# Side-chain preferences of a nanobody against a cyanobacterial STAS/SEC14 domain-containing protein

A proline set in a helix, offering a rigid nonpolar ring, marked one side of the site studied on a STAS/SEC14 domain-containing protein from Cyanobacteriota. Beside it lay an aliphatic surface bordered by glutamates. All structures were generated by modelling, and their effects on binding were computed rather than measured.

Target sequence: MTPATDIRRRAIELIEQLSEERLTAVVQLLEFLSEPSKFAASNPIELALVEVIQRRLPPNEQKRLEELRKRGEWGELTDMEHEELIQYEDQLEQWRVERLEALMELARLRNMDVLTLNRQLVSESKLFHAV

Starting nanobody: QVQLVESGGGLVQAGGSLRLSCAASGFTSLILASAWFRRAPGKEREFVAYILDAGGGTEYTDSVKGRFTISRDHAKNTVSLQMNSLRPEDTAVYYCAKYALSLGRTYDYWGQGTRVTVSA

Predicted complex (target, then binder):
């Protein structure tokens, strides 16, 4: 049994327990979440902007970065490891700037408020993370 | 300043293969996507394929699916189009395009095109 299959089964069970009024609200949310991908799929620029906004380090690199930061607090890094940490931090700072620029452009293309768009994309990211 | 240069075009018999390349220079901004378009004689320019820079996702027009493959080489800053099982209707000038993000806006850049002729 995979985690994705388990969460889908649970979601269906919860939907079956909802009153008609609450079910209407859930269907509206699901339609909203489904439609952005259809609309965005016809425009490669918007798909590319979403990928930039949601970009993350691979899990093994994220673990490495966390290790370097932790040891760095105590001055335990070699010169080579210190340079490695600086390279990671520089990459993440550049990604932060690029993410902001991509978010601004995507908001413009979708005629949306930037803060609203950011909340939507954070919610989509959480929905795609398996428990 | 920014330049895209296509290469790899030529004359080939039906059923043959060609590999187009697009070399980019002068870019200082984030590349979002690269694409190939083509223009057959007497027709309007049409989309052929794209590749997204960050995730590598691809899309193709229906008439080339399964025959053409778009790819990119980050180290060489090139994007390529492998064209297999070529047909006479693939005869066109093929254009490389790149889409960049700079200062919160997108910009498109185009090459001069490379000619592909597929003989029966």

Residues were numbered sequentially along each chain, without an antibody scheme. Initially, binder L30 and L32 in CDR1 covered target A48, L49, V52 and E98, while CDR2 lay along target P44 to E51. CDR3 reached from target I45 and L49 to the helix bearing E105 and R108. Each variant was made from, and compared with, the best design so far, termed the incumbent.

## 1. L30H and L52H

Combining L30H in CDR1 with L52H in CDR2 was predicted to destabilize the complex severely. Binder L30 had rested on target V52 and E98, and binder L52 on target P44, L47, A48 and E51. No reliable pose emerged. Polar imidazoles may have suited these largely nonpolar patches poorly, although neither edit was isolated.

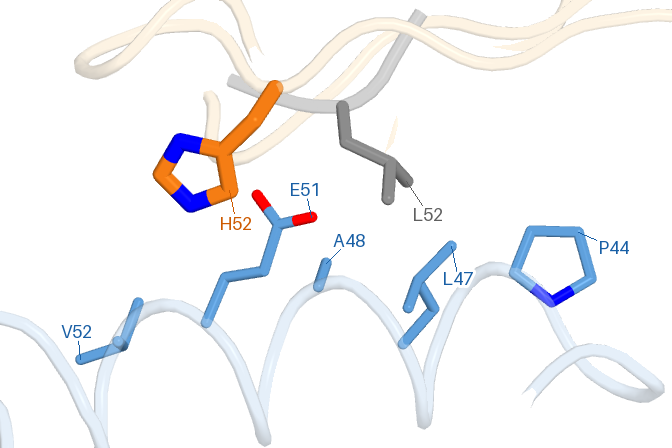
L52H is shown near target P44, L47, A48 and E51, with the old side chain gray, the new one orange and target residues blue. In every panel, a dashed line is a polar contact in that particular model; the text counts only contacts that most of the models share.

## 2. G104A

The CDR3 edit G104A improved predicted binding and was carried forward. Glycine had only grazed target E101 and E105, whereas alanine lay against target E101 and M104. The added methyl probably buried more surface and may also have restrained the loop.

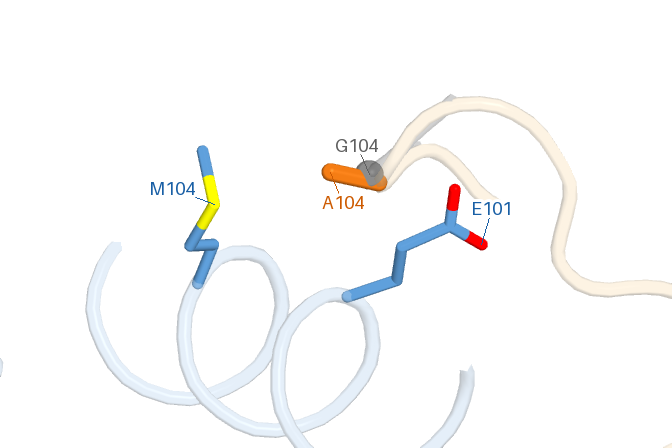
G104A is shown beside target E101 and M104.

## 3. A54I

In CDR2, A54I was computed to be favorable and joined G104A in the incumbent. Alanine had reached only target E51, while isoleucine extended to V52 and R55 as well. Binder Y99 also gained contact with target P44. The broader packing apparently outweighed losses at target E51, which no longer met binder L52 or hydrogen-bonded to the backbone of binder G55.

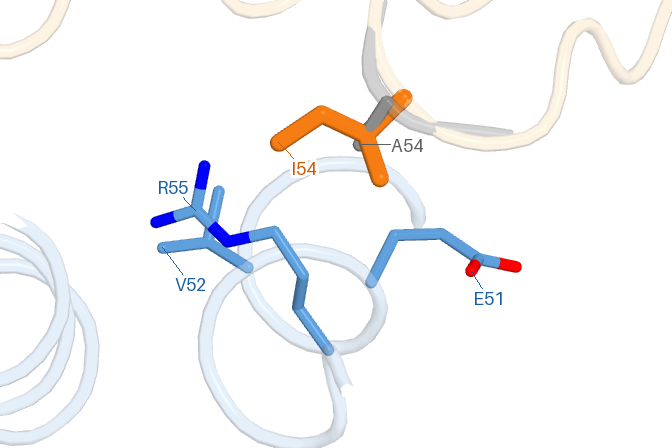
A54I is shown with target E51, V52 and R55.

## 4. Y50G

Predicted binding was reduced by Y50G in CDR2, and the incumbent stood. Tyrosine had leaned on target P44, but glycine merely brushed target F39, and binder Y99 also lost the proline. Aromatic rings pack well against proline, so removing this one plausibly left useful surface uncovered.

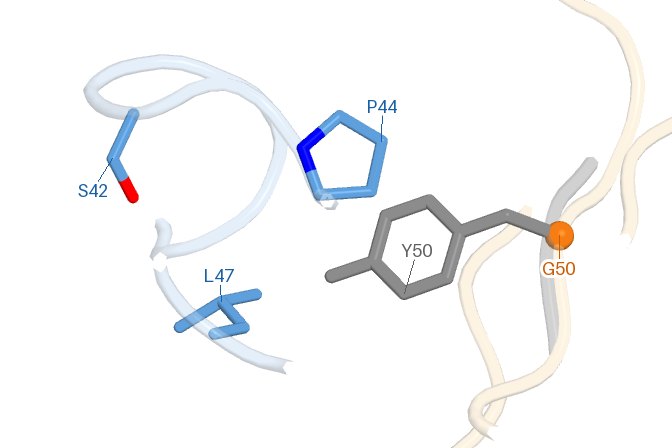
Y50G is shown near target S42, P44 and L47.

## 5. I54M and L101N

Pairing I54M in CDR2 with L101N in CDR3 was computed to be unfavorable. Methionine kept the partners of isoleucine, but asparagine scarcely engaged target L49, E101, A102 and E105, among which leucine had nestled. Binder A104 also lost target E101. A polar amide replacing the packed leucine seemed the likelier cause, though the edits were not separated.

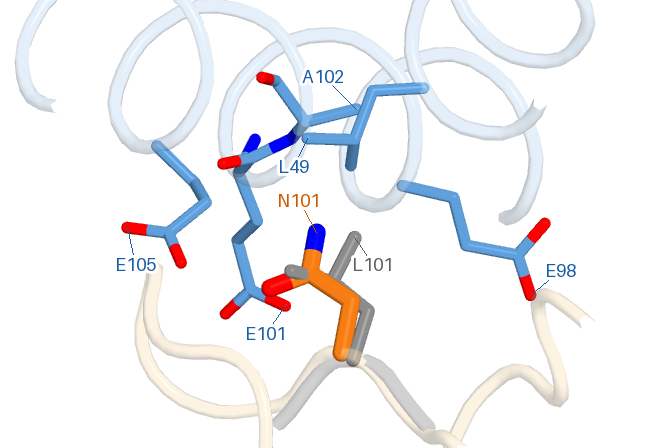
L101N is shown among target L49, E101, A102 and E105.

## 6. Y50N and L52I

The CDR2 edits Y50N and L52I were predicted to be highly damaging. The original residues had together covered target P44, L47 and A48, and the variant could not be placed with confidence. Loss of the ring, branching closer to the backbone at position 52, or both may have spoiled the fit.

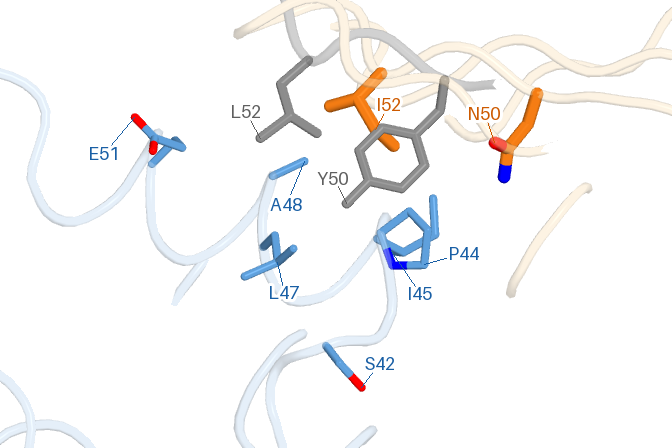
Y50N and L52I are shown near target P44, L47, A48 and E51.

## 7. Y50K and L52V

At the same positions, Y50K with L52V sharply reduced predicted binding. No dependable pose was available to show what became of the contacts with target P44, L47 and A48. A flexible, charged lysine and a shorter valine presumably covered this nonpolar patch poorly.

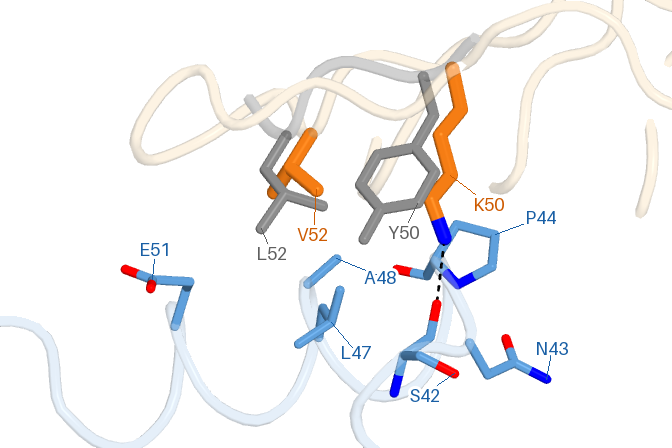
Y50K and L52V are shown with target P44, L47, A48 and E51.

## 8. Y99F and L101D

Within CDR3, Y99F and L101D were predicted to destabilize the complex greatly, and its geometry became uncertain. Binder Y99 had contacted target P44 and I45, while binder L101 had occupied a patch flanked by target E101 and E105. Phenylalanine removed only a hydroxyl, so repulsion between aspartate and those glutamates was the more plausible, though unproven, explanation.

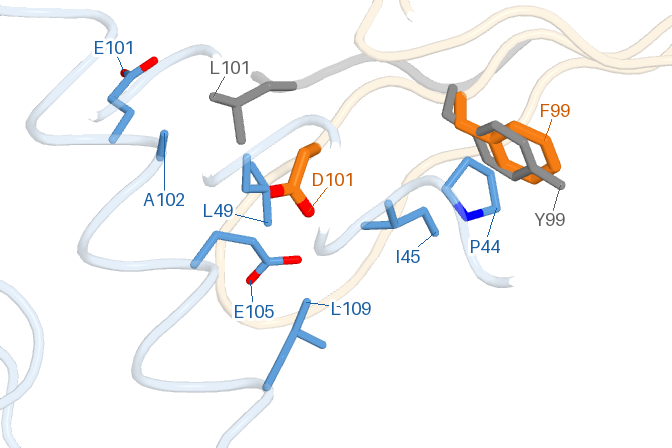
Y99F and L101D are shown laid onto the earlier design's pose, near target P44, I45, L49, E101 and E105.

## 9. L30T and Y50L

The variant carrying L30T in CDR1 and Y50L in CDR2 was computed to be unfavorable. The shorter threonine hardly reached target V52 and E98. Leucine at binder position 50 still met target P44, although binder Y99 no longer did. Thinner CDR1 packing and the missing aromatic ring could each have contributed.

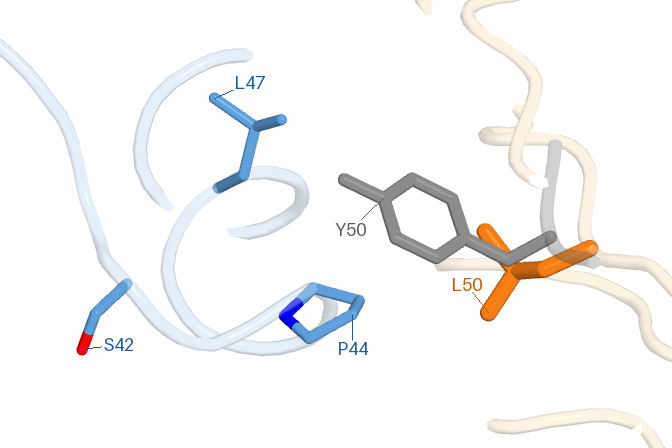
Y50L is shown beside target S42, P44 and L47.

## 10. R105K

The CDR3 edit R105K was predicted to be tolerated, but did not displace the incumbent. Arginine had lain against target R108 despite their like charges, whereas lysine only skimmed target E105. Lost packing may have been offset by relief of repulsion.

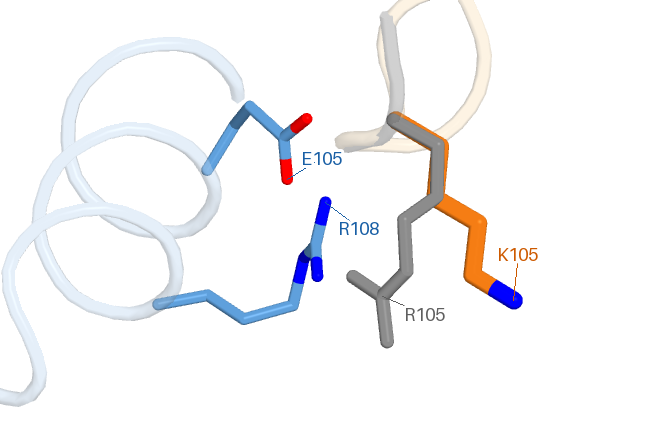
R105K is shown with target E105 and R108.

## 11. L52R and A104V

Together, L52R in CDR2 and A104V in CDR3 were predicted to be severely damaging. Arginine formed a salt bridge with target E51 and retained L47 and A48, but both it and binder Y99 lost target P44. Valine kept alanine's partners, target E101 and M104. The salt bridge may not have repaid the cost of placing a charge on nonpolar surface, though crowding by valine could not be excluded.

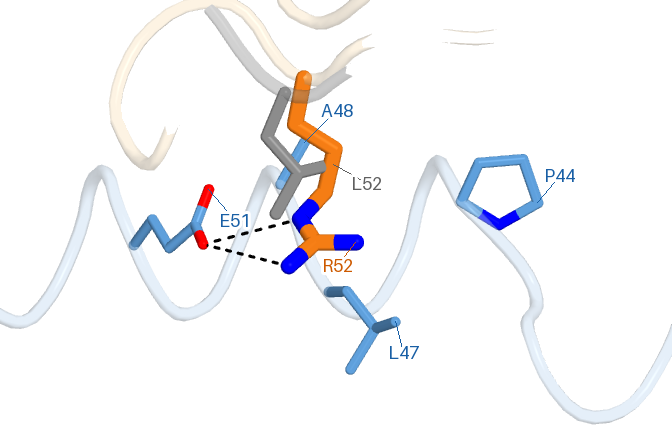
L52R is shown against target P44, L47, A48 and E51.

## 12. E59S and A104K

Predicted binding was reduced when E59S in CDR2 accompanied A104K in CDR3. Binder position 59 had no persistent target contact in either form, and lysine, like alanine, met target E101 and M104. The contacts did not explain the decline.

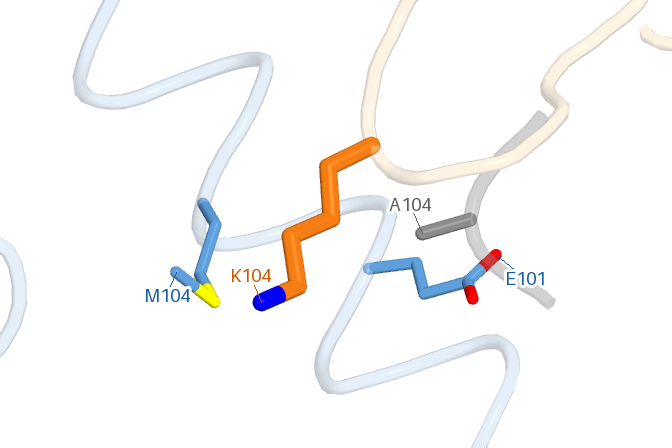
A104K is shown beside target E101 and M104.

## 13. I54L

With I54L in CDR2, predicted binding was essentially unchanged, and isoleucine was retained. Leucine covered the same target residues, E51, V52 and R55. The backbone of binder G55 regained its hydrogen bond to target E51, while binder Y99 lost target P44. Aliphatic bulk appeared to matter more here than the position of the branch.

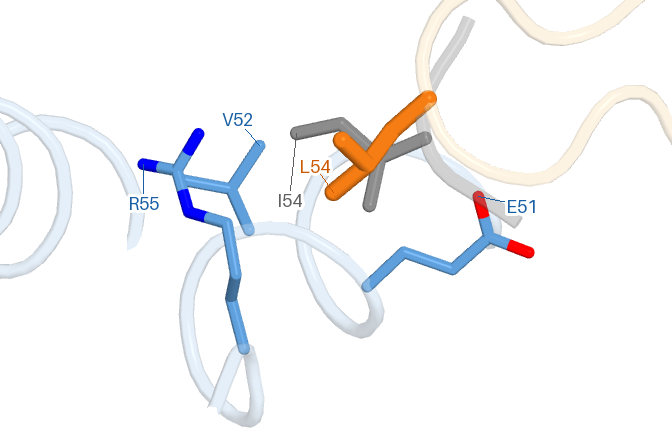
I54L is shown with target E51, V52 and R55.

## 14. T106I

The single CDR3 edit T106I was computed to be strongly unfavorable. Isoleucine preserved packing against target I45 and E105, but the backbone and side-chain hydrogen bonds to E105 disappeared. Binder Y99 and R105 also parted from target P44 and R108, respectively. Threonine's hydroxyl probably anchored the loop to the carboxylate in a way that hydrocarbon could not.

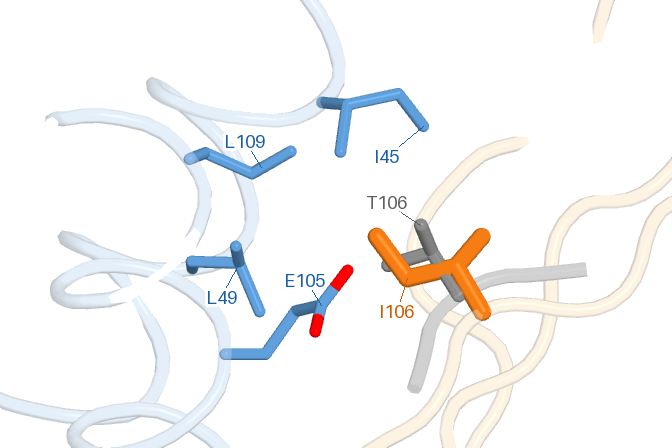
T106I is shown near target I45, L49, E105 and L109.

## 15. Y99W and T106I

Combining Y99W with T106I in CDR3 was predicted to destabilize the complex markedly. Tryptophan kept target I45 but lost P44, and isoleucine again lacked the hydrogen bonds to target E105. Because T106I alone had incurred a large penalty, the larger ring evidently offered no rescue, and its own effect remained unclear.

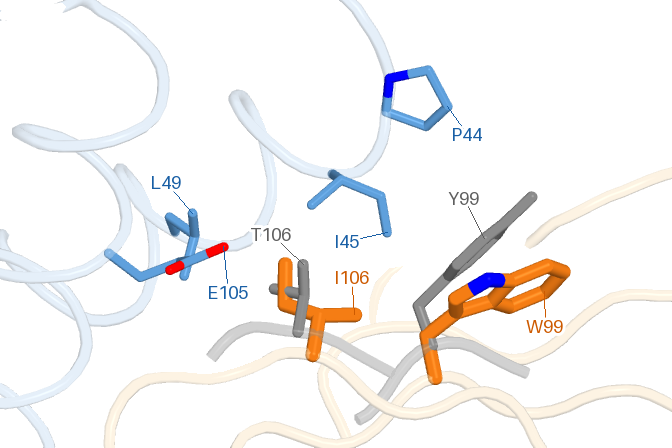
Y99W and T106I are shown with target P44, I45, L49 and E105.

## 16. R105N

In CDR3, R105N reduced predicted binding. Asparagine gave up arginine's contact with target R108 and made only glancing contact with target E105, while binder Y99 lost target P44. Since lysine had also relinquished R108 without penalty, side-chain length or positive charge near this acidic surface may have been what mattered.

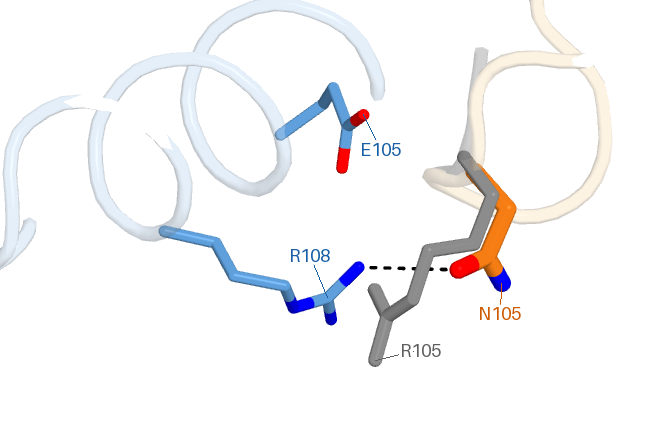
R105N is shown near target E105 and R108.

## 17. G55S and D108E

The pairing of G55S in CDR2 and D108E in CDR3 was predicted to be advantageous and became the incumbent. Glycine had lacked a lasting target contact, whereas serine hydrogen-bonded to target E51 through backbone and side chain, and binder L52 regained that glutamate. Binder position 108 made no consistent contact before or after. Serine was therefore the likelier contributor, although no variant isolated it.

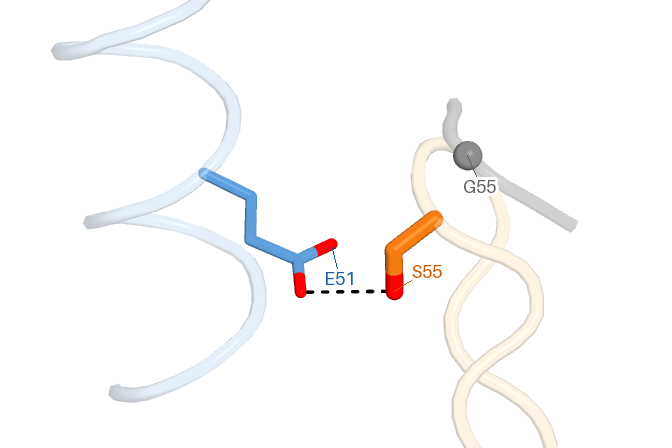
G55S is shown beside target E51.

## The resulting design and the preferences of the site

The best design overall was variant 17, which carried A54I, G55S, G104A and D108E and had greatly improved predicted binding relative to the start.

Final nanobody: QVQLVESGGGLVQAGGSLRLSCAASGFTSLILASAWFRRAPGKEREFVAYILDISGGTEYTDSVKGRFTISRDHAKNTVSLQMNSLRPEDTAVYYCAKYALSLARTYEYWGQGTRVTVSA

Its interface was modelled with confidence and included a hydrogen bond from binder Y50 to the backbone of target A40. Binder Y50 still met target P44, although binder L52 and Y99 did not.

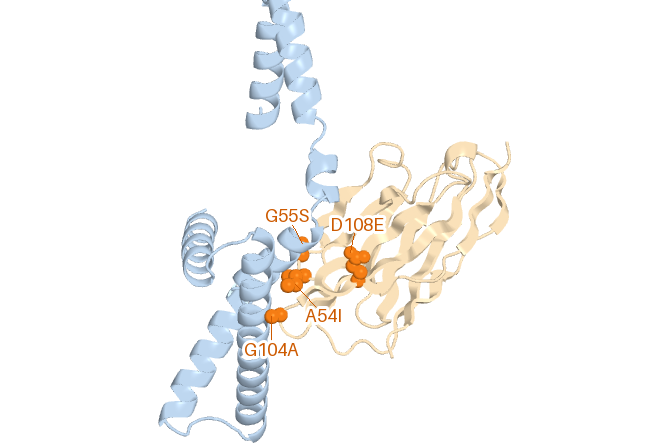
The whole final complex is shown with the target pale blue, the binder pale orange and side chains differing from the start as orange spheres.

The predictions favored nonpolar packing across the target helices: tyrosine at binder position 50, isoleucine or leucine at 54, and alanine at 104. They also favored keeping leucines at 30, 52 and 101, though that evidence came only from paired edits. Binder L32 and Y99 contributed contacts, but neither was tested alone.

Near the target's glutamates, the predictions favored small hydroxyl-bearing residues, namely binder T106 for target E105 and probably binder S55 for target E51, along with arginine or lysine at binder position 105. They disfavored stripping the ring from binder Y50, replacing binder T106 with a purely nonpolar residue, and putting polar or charged groups in place of the packed leucines, even where a salt bridge could form.